The site on this GAF domain-containing protein from Hyphomicrobiales posed a problem of mixed chemistry. Small nonpolar side chains on its loops lay among arginines, aspartates and histidine, so a binder had to cover the greasy patches while accommodating the charges around them. Every effect described here was judged at the interface of a computationally predicted structure, and nothing was measured.

Target sequence: MSPTRPTETDAAGTPVALAADAERLGTLNGYRILDTEPEAAFDELVRQASRACAAPVALVTLVDRARQWFKARHGLDRTETVLDQSVCAHALGGRDLLVIPDLSRDPRTAANPLVTGGSHLRFYAGAPLVAPNGHVLGTLCVVDDVPRPDGLSPEQAESLRALAGEVMRQIERRRAAPSGGSGEASGGPPGTD

Starting binder sequence: NSSSRSREEILERILQILFRMKREVYDELNEAEDDDDPDEDLIEALKEIVEELREAIREVSRQ

Structure prediction before any mutation:
Amino acid sequence: MSPTRPTETDAAGTPVALAADAERLGTLNGYRILDTEPEAAFDELVRQASRACAAPVALVTLVDRARQWFKARHGLDRTETVLDQSVCAHALGGRDLLVIPDLSRDPRTAANPLVTGGSHLRFYAGAPLVAPNGHVLGTLCVVDDVPRPDGLSPEQAESLRALAGEVMRQIERRRAAPSGGSGEASGGPPGTD
Amino acid sequence: NSSSRSREEILERILQILFRMKREVYDELNEAEDDDDPDEDLIEALKEIVEELREAIREVSRQ
């Protein structure tokens, strides 16, 4: 019983406890993706997710120890939030889509400032970004400022899952090509690193 | 005869307009529902318009 995943500790691992899991954070940090510059490959995937799910907002979110950080964002003007404001943190404990038809009526999210304040978030659907070793790094998600009582259609759910797979492949590919991971424009490295 | 790039740009602009309209109608619906003397015919019409906008967004998103 030597768990390498966030599901083997006390009772029902909380989002805070799952986010703080040392092996998960080591995996995330190994990709060297946090706090890097926007990249077209990820920006295209959030635009596709917005279209596939007919949603005004789509994000690639990565859940760090105390924050969620957005590698890509469409329709939202923030680059990160504190962990307590992360809806995506609730997806760390599983592999299924997290679908919340009305964030203002879900006890996990109803008091979230992004729901109660000016951002007015109401619908969320997130597909976990699962690394090859099984750790969940974050989500590809879509958000709407109007609730969706019926959630996602089966076609939309499948598209979101497939696009999340593409996000994870881009994260893997990116690690193999450090120029994209340095956070600099294409002209940055001196060529001897 | 339009280029496919022009078509995609037009579709994206249409989607942004529809999303904005949906939010504005939804806000009007909430305001109408919160009225001390609710107008039930107005509320029903606003609900129908929100649903029509959701369907339009879905249709355009599939193009």

The binder presented two helices, with positions 8 to 30 along the first and 54 to 61 along the second. Each variant was compared with the parent sequence, the best design up to that point. All changes were in the binder, and the contact partners named for its residues belong to the target.

## Variant 1

In p.Leu15Phe/p.Lys22Glu/p.Ile57Phe, the outgoing Leu15 had rested against the target's Arg51 and Ile57 against Ala54, while Lys22 had paired with Asp144 and touched Val146, close to Arg148. The variant was predicted to bind far more weakly, and no reliable pose emerged. Glutamate may have repelled Asp144, or the new rings may have crowded the interface.

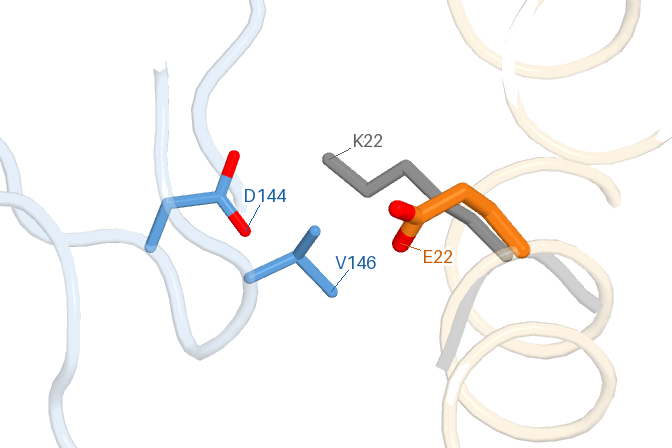
Close-up of p.Lys22Glu on the parent's pose, with the old side chain gray, the new one orange and target Asp144 and Val146 blue. Here and below, any dashes link polar atoms that lie close in one sampled model; the text counts only contacts that most of the models share.

## Variant 2

The changes p.Leu11Ala/p.Phe19Leu/p.Arg23Phe/p.Tyr26Phe ran along the first helix. Leu11 had grazed the target's Arg51, Phe19 had covered Ala54, Ala55 and Pro56, Arg23 had met His120 and paired with Asp145, and Tyr26 had lain on Val146 and Pro147. Together they were expected to hurt badly. The binder could not be placed confidently, perhaps because it gave up a salt bridge and some nonpolar coverage at once.

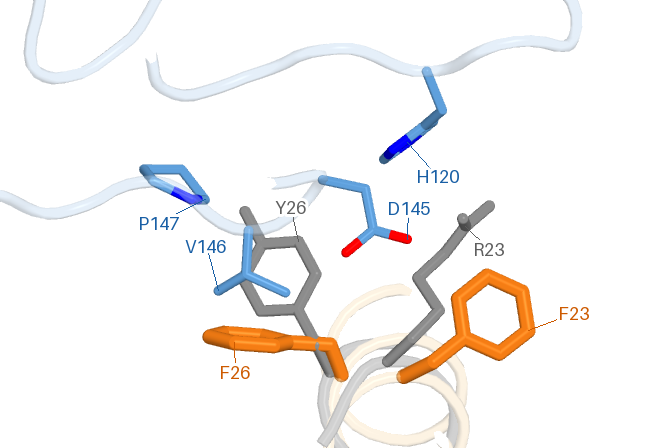
p.Tyr26Phe/p.Arg23Phe on the parent's pose, with target His120, Asp145, Val146 and Pro147.

## Variant 3

The single change p.Phe19Ile replaced the ring covering the target's Ala54, Ala55 and Pro56. It was predicted to be severely damaging and left no dependable pose. Isoleucine is also hydrophobic, so this patch probably needed the particular size and flat shape of phenylalanine.

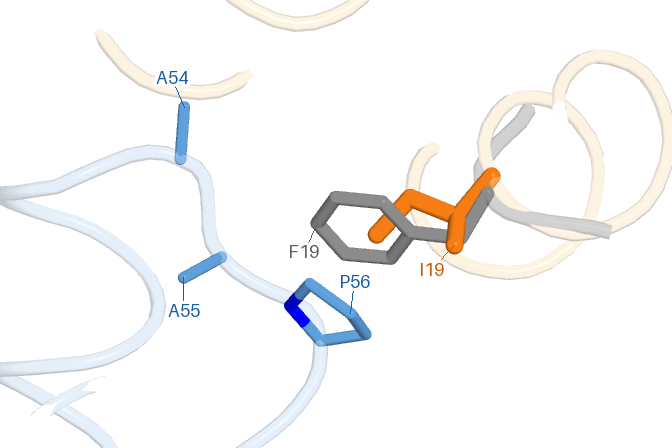
p.Phe19Ile on the parent's pose, beside target Ala54, Ala55 and Pro56.

## Variant 4

With p.Arg23His/p.Tyr26Pro/p.Arg62Leu/p.Gln63Gly, the binder exchanged its partners for target His120 and Asp145 (Arg23) and for Val146 and Pro147 (Tyr26), plus two terminal residues without steady contacts. Much weaker binding was predicted, with the pose unresolved. Proline was a plausible culprit, since it removed the ring and interrupts a helix's backbone hydrogen bonding.

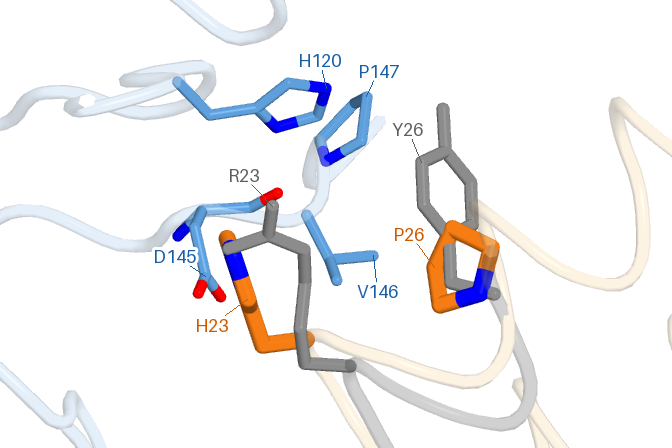
p.Arg23His/p.Tyr26Pro on the parent's pose, with target His120, Asp145, Val146 and Pro147.

## Variant 5

The change p.Asn30Glu added a negative charge late in the first helix, where asparagine had made no steady contact. It was expected to help, and the variant became the parent sequence. Glu30 only brushed the target's Arg122, but a longer, acidic side chain plausibly gained some attraction to that arginine.

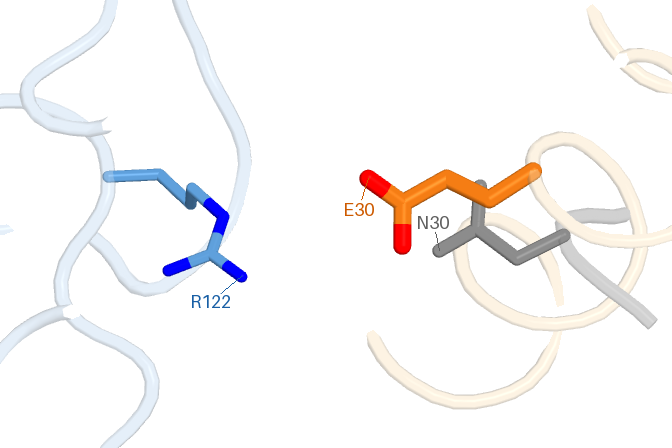
p.Asn30Glu with target Arg122.

## Variant 6

In p.Leu15Ile/p.Phe19Asn/p.Tyr26Phe/p.Glu30Leu, the replaced residues had respectively met the target's Arg51, the Ala54 to Pro56 patch, Val146 and Pro147, and, lightly, Arg122. The combination was predicted to be very damaging, and its placement was uncertain. A small polar asparagine on the nonpolar patch seemed the likeliest cause.

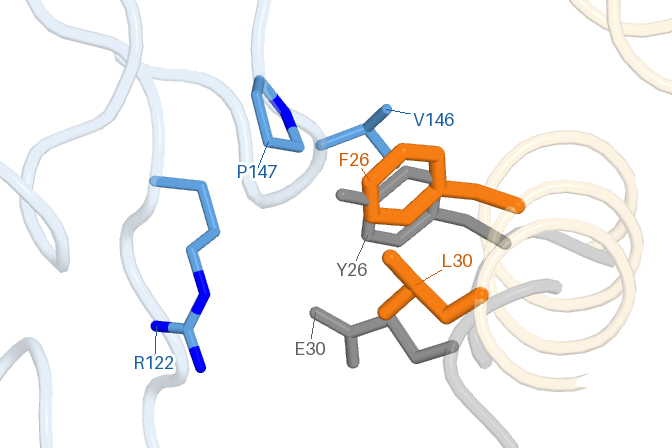
p.Tyr26Phe/p.Glu30Leu with target Arg122, Val146 and Pro147.

## Variant 7

On the second helix, p.Ser61Ala removed the hydroxyl from a residue lying against the target's Arg51. This alone was predicted to weaken binding greatly, leaving no trustworthy pose. The hydroxyl may have suited that polar neighbour, but the contacts did not explain so large an effect.

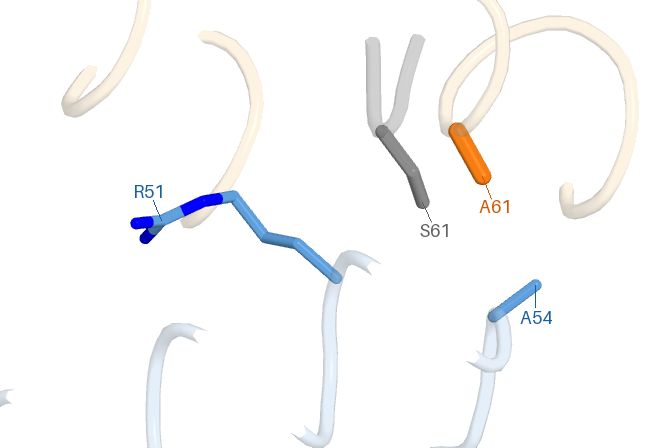
p.Ser61Ala with target Arg51 and Ala54.

## Variant 8

The set p.Glu12Lys/p.Arg23Glu/p.Tyr26Leu/p.Arg54Met reversed two charges and removed another. Glu12 had bonded to the target's Arg51 and His74, Arg23 to His120 and Asp145, and Arg54 to the backbone of Pro147, near Arg148; Tyr26 had covered Val146 and Pro147. It was expected to hurt greatly. No credible pose remained, possibly because both reversals set like charges face to face.

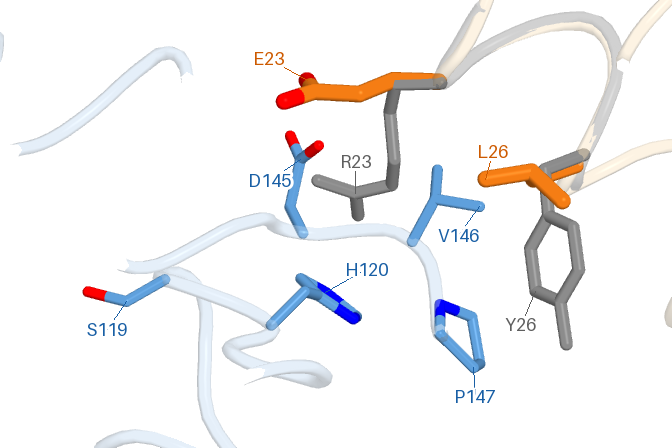
p.Arg23Glu/p.Tyr26Leu on the parent's pose, with target Ser119, His120, Asp145, Val146 and Pro147.

## Variant 9

Before p.Glu8Ile/p.Leu15Tyr/p.Tyr26Ile/p.Arg54Glu, Glu8 had formed a salt bridge with the target's Arg51, Leu15 had leaned on that arginine, Tyr26 had covered Val146 and Pro147, and Arg54 had bonded to the Pro147 backbone. Predicted binding fell sharply, with no settled pose. Losing polar links on both sides of the site, along with the ring at 26, could have been responsible.

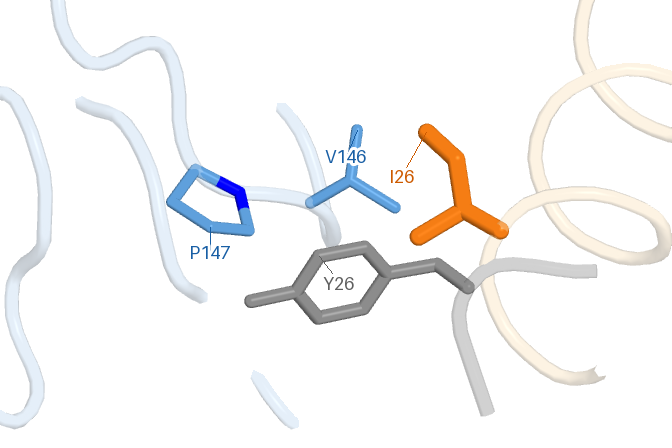
p.Tyr26Ile with target Val146 and Pro147.

## Variant 10

The changes p.Glu12Asp/p.Leu15Asp/p.Phe19Trp/p.Arg54Tyr affected contacts with the target's Arg51 (Glu12 and Leu15), His74 (Glu12), Ala54 to Pro56 (Phe19) and the Pro147 backbone (Arg54). This variant was predicted to bind much more weakly and could not be positioned reliably. Tryptophan may have been too bulky, and aspartates tend to destabilize the middle of a helix.

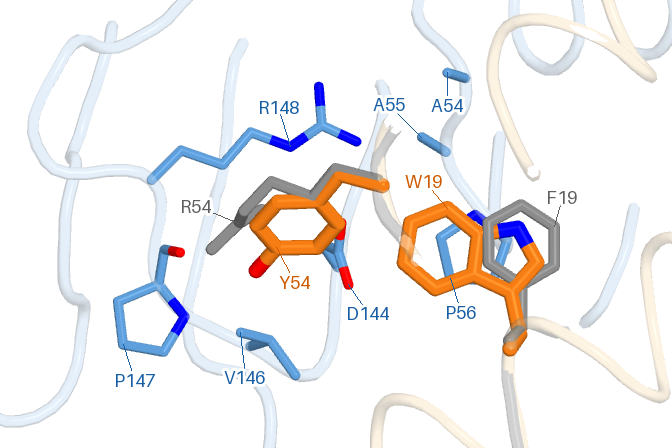
p.Phe19Trp/p.Arg54Tyr on the parent's pose, with target Ala54 to Pro56, Asp144 and Val146 to Arg148.

## Variant 11

With p.Phe19Met, a flexible chain replaced the ring on the target's Ala54, Ala55 and Pro56. The change was predicted to be highly damaging. The binder shifted, so that Met19 met the target's Gly75, Gln16 met Asp77, and Lys22 traded Asp144 for Asp145. The links from Glu8 to Arg51 and Glu12 to His74 disappeared. As with isoleucine, the result suggested that phenylalanine's shape held the binder in register.

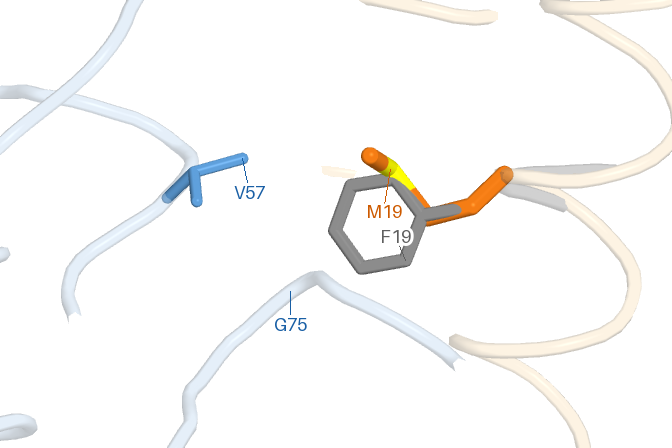
p.Phe19Met, with the parent laid onto the variant's pose, beside target Val57 and Gly75.

## Variant 12

In p.Glu12Gln/p.Asp27Arg/p.Arg58Glu, Glu12 had been bonded to the target's Arg51 and His74, Asp27 had lacked a steady partner, and Arg58 had grazed Ala54. The variant was predicted to bind more tightly and became the parent sequence.

Gln12 only skimmed the target's Arg47, Arg51 and His74, Arg27 settled against His120, and Glu58 lightly touched Ala54 and Gln156. The binder's Ser61 gained a backbone hydrogen bond to Arg51, while Arg23 left His120 and Arg54 lost its bond to Pro147. The reversed charges may have better matched the target's Asp145 and Arg148, though no change was tested alone.

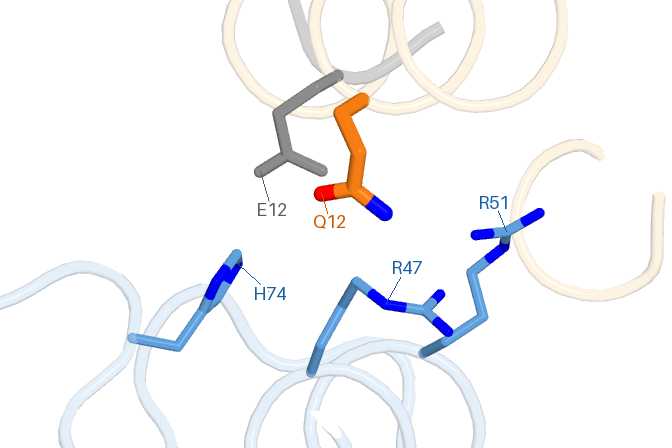
p.Glu12Gln with target Arg47, Arg51 and His74.

## Variant 13

Of the residues replaced in p.Leu11Ile/p.Arg13Ala/p.Arg20Met/p.Lys22Asn, Leu11 had grazed the target's Arg51, and Arg13 and Arg20 had no steady contacts. Lys22 had paired with Asp144 and touched Val146, near the like-charged Arg148. The set was predicted to be advantageous and was carried forward.

Ile11 lay more fully against Arg51, and Asn22 kept the Val146 contact without the salt bridge. Ala13 and Met20 stayed clear of the target. Closer packing or less positive charge facing an arginine-rich site may have helped, although the binder's Arg54 now lay near Arg148.

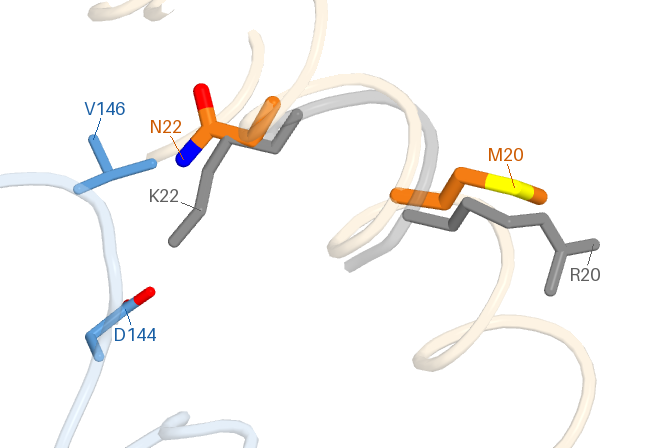
p.Lys22Asn/p.Arg20Met with target Asp144 and Val146.

## Variant 14

Next came p.Tyr26Gln/p.Glu30Gln/p.Ser61Thr. By now Tyr26 lay against the target's His120, Arg122, Val146 and Pro147, Glu30 bonded to His120 and Arg122, and Ser61 touched Ala54 while its backbone bonded to Arg51. Far weaker binding was predicted, without a convincing pose. The glutamines probably cost both ring packing and a salt bridge, and threonine may have fitted poorly.

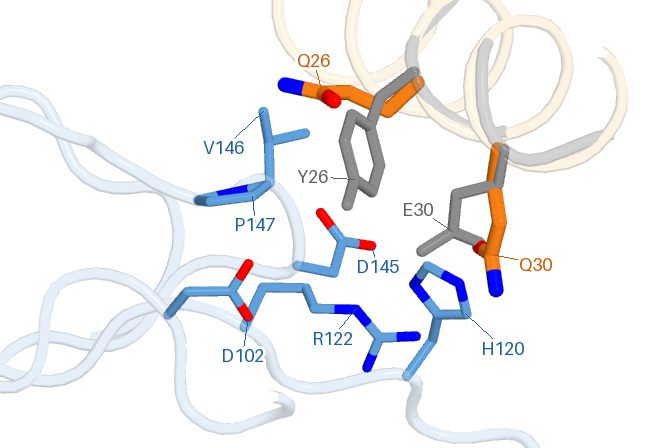
p.Tyr26Gln/p.Glu30Gln on the parent's pose, with target Asp102, His120, Arg122 and Asp145 to Pro147.

## Variant 15

The changes p.Glu8Lys/p.Asn22Ser/p.Arg23His altered the residues that had paired with the target's Arg51, touched Val146 and paired with Asp145, respectively. They were expected to hurt. Lys8 found no steady partner, Ser22 only grazed Val146, and His23 stayed against Asp145 with a hydrogen bond. The lost salt bridges probably mattered, with histidine offering partial compensation.

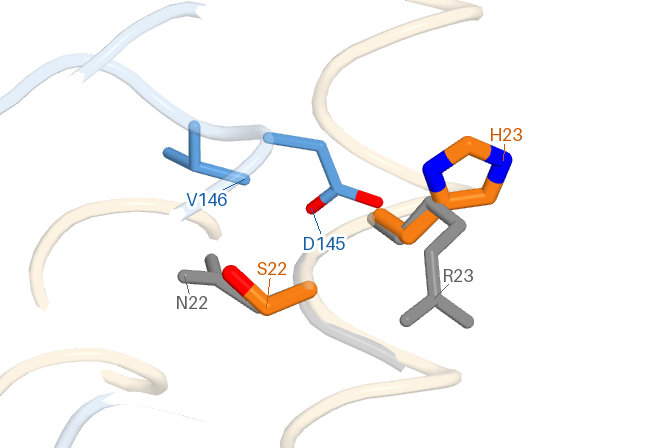
p.Arg23His/p.Asn22Ser with target Asp145 and Val146.

## Variant 16

In p.Glu8Phe/p.Phe19Tyr/p.Ile57Pro, Glu8 had paired with the target's Arg51, Phe19 had covered Ala54 to Pro56, and Ile57 had pressed on Ala54. The result was predicted to be strongly damaging. Tyr19 kept the patch and added a hydrogen bond to the Ala55 backbone, but Phe8 and Pro57 scarcely reached their partners. The binder's Ser61 left Ala54, and its Arg54 moved from near Arg148 to Pro149. Proline may have distorted the second helix, so tyrosine's own effect remained unknown.

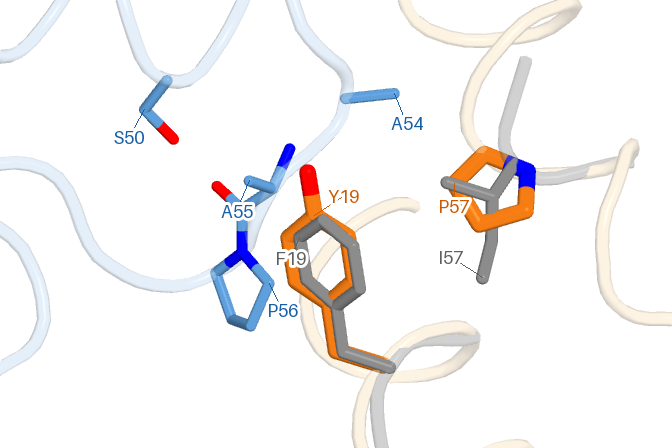
p.Phe19Tyr/p.Ile57Pro with target Ser50, Ala54, Ala55 and Pro56.

## Variant 17

The set p.Glu8Val/p.Tyr26Glu/p.Glu30Asp/p.Ile57Val altered contacts with the target's Arg51 (Glu8), His120 and Arg122 (Tyr26 and Glu30), Val146 and Pro147 (Tyr26), and Ala54 (Ile57). It was predicted to bind far more weakly, with no clear pose. Shorter side chains may have failed to reach their partners, and glutamate was probably a poor cover for valine and proline.

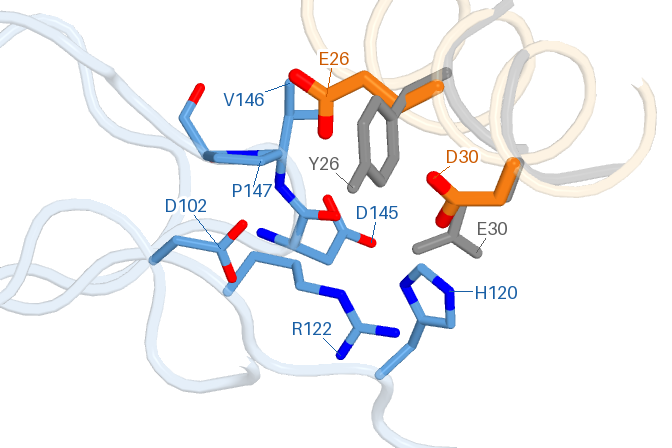
p.Tyr26Glu/p.Glu30Asp on the parent's pose, with target Asp102, His120, Arg122 and Asp145 to Pro147.

## What the predictions favored

The best design was variant 13, which also carried the changes from variants 5 and 12. It had a confidently modelled interface and was predicted to bind far more tightly than the starting binder.

Final binder sequence: NSSSRSREEIIQAILQILFMMNREVYRELEEAEDDDDPDEDLIEALKEIVEELREAIEEVSRQ

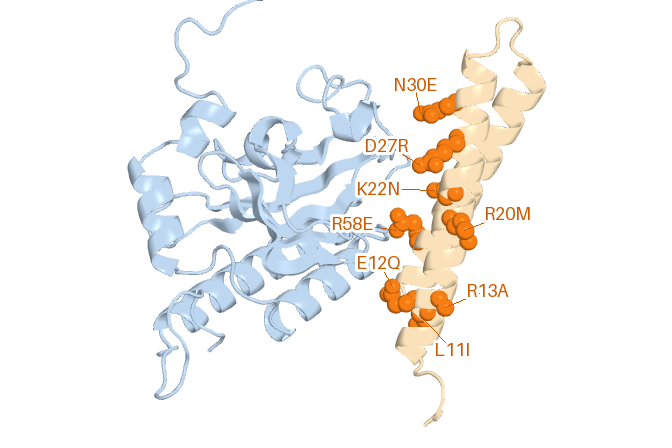
The final complex, with the target pale blue, the binder pale orange and side chains that differ from the start as orange spheres.

The predictions favored an aromatic core: Phe19 on the target's Ala54 to Pro56, and Tyr26 across His120, Arg122, Val146 and Pro147. Phe19 had direct support from single changes, whereas Tyr26 was only replaced in combination. Around the target's Arg51 and Ala54, they favored nonpolar packing from Ile11 and Ile57, and serine at 61.

Complementary charges surrounded that core. The binder's Glu8, Glu30 and Glu58 paired with the target's Arg51, Arg122 and Arg148, while its Arg23 and Arg27 paired with Asp145 and its Arg54 with Asp144. Of these, only Glu30 was tested alone. Neutral amides were accommodated at 12 and 22, so not every salt bridge needed keeping.

The predictions argued against aliphatic replacements for Phe19 and alanine at 61 and, less directly, against helical prolines, losing the ring at 26, or removing the acid at 8.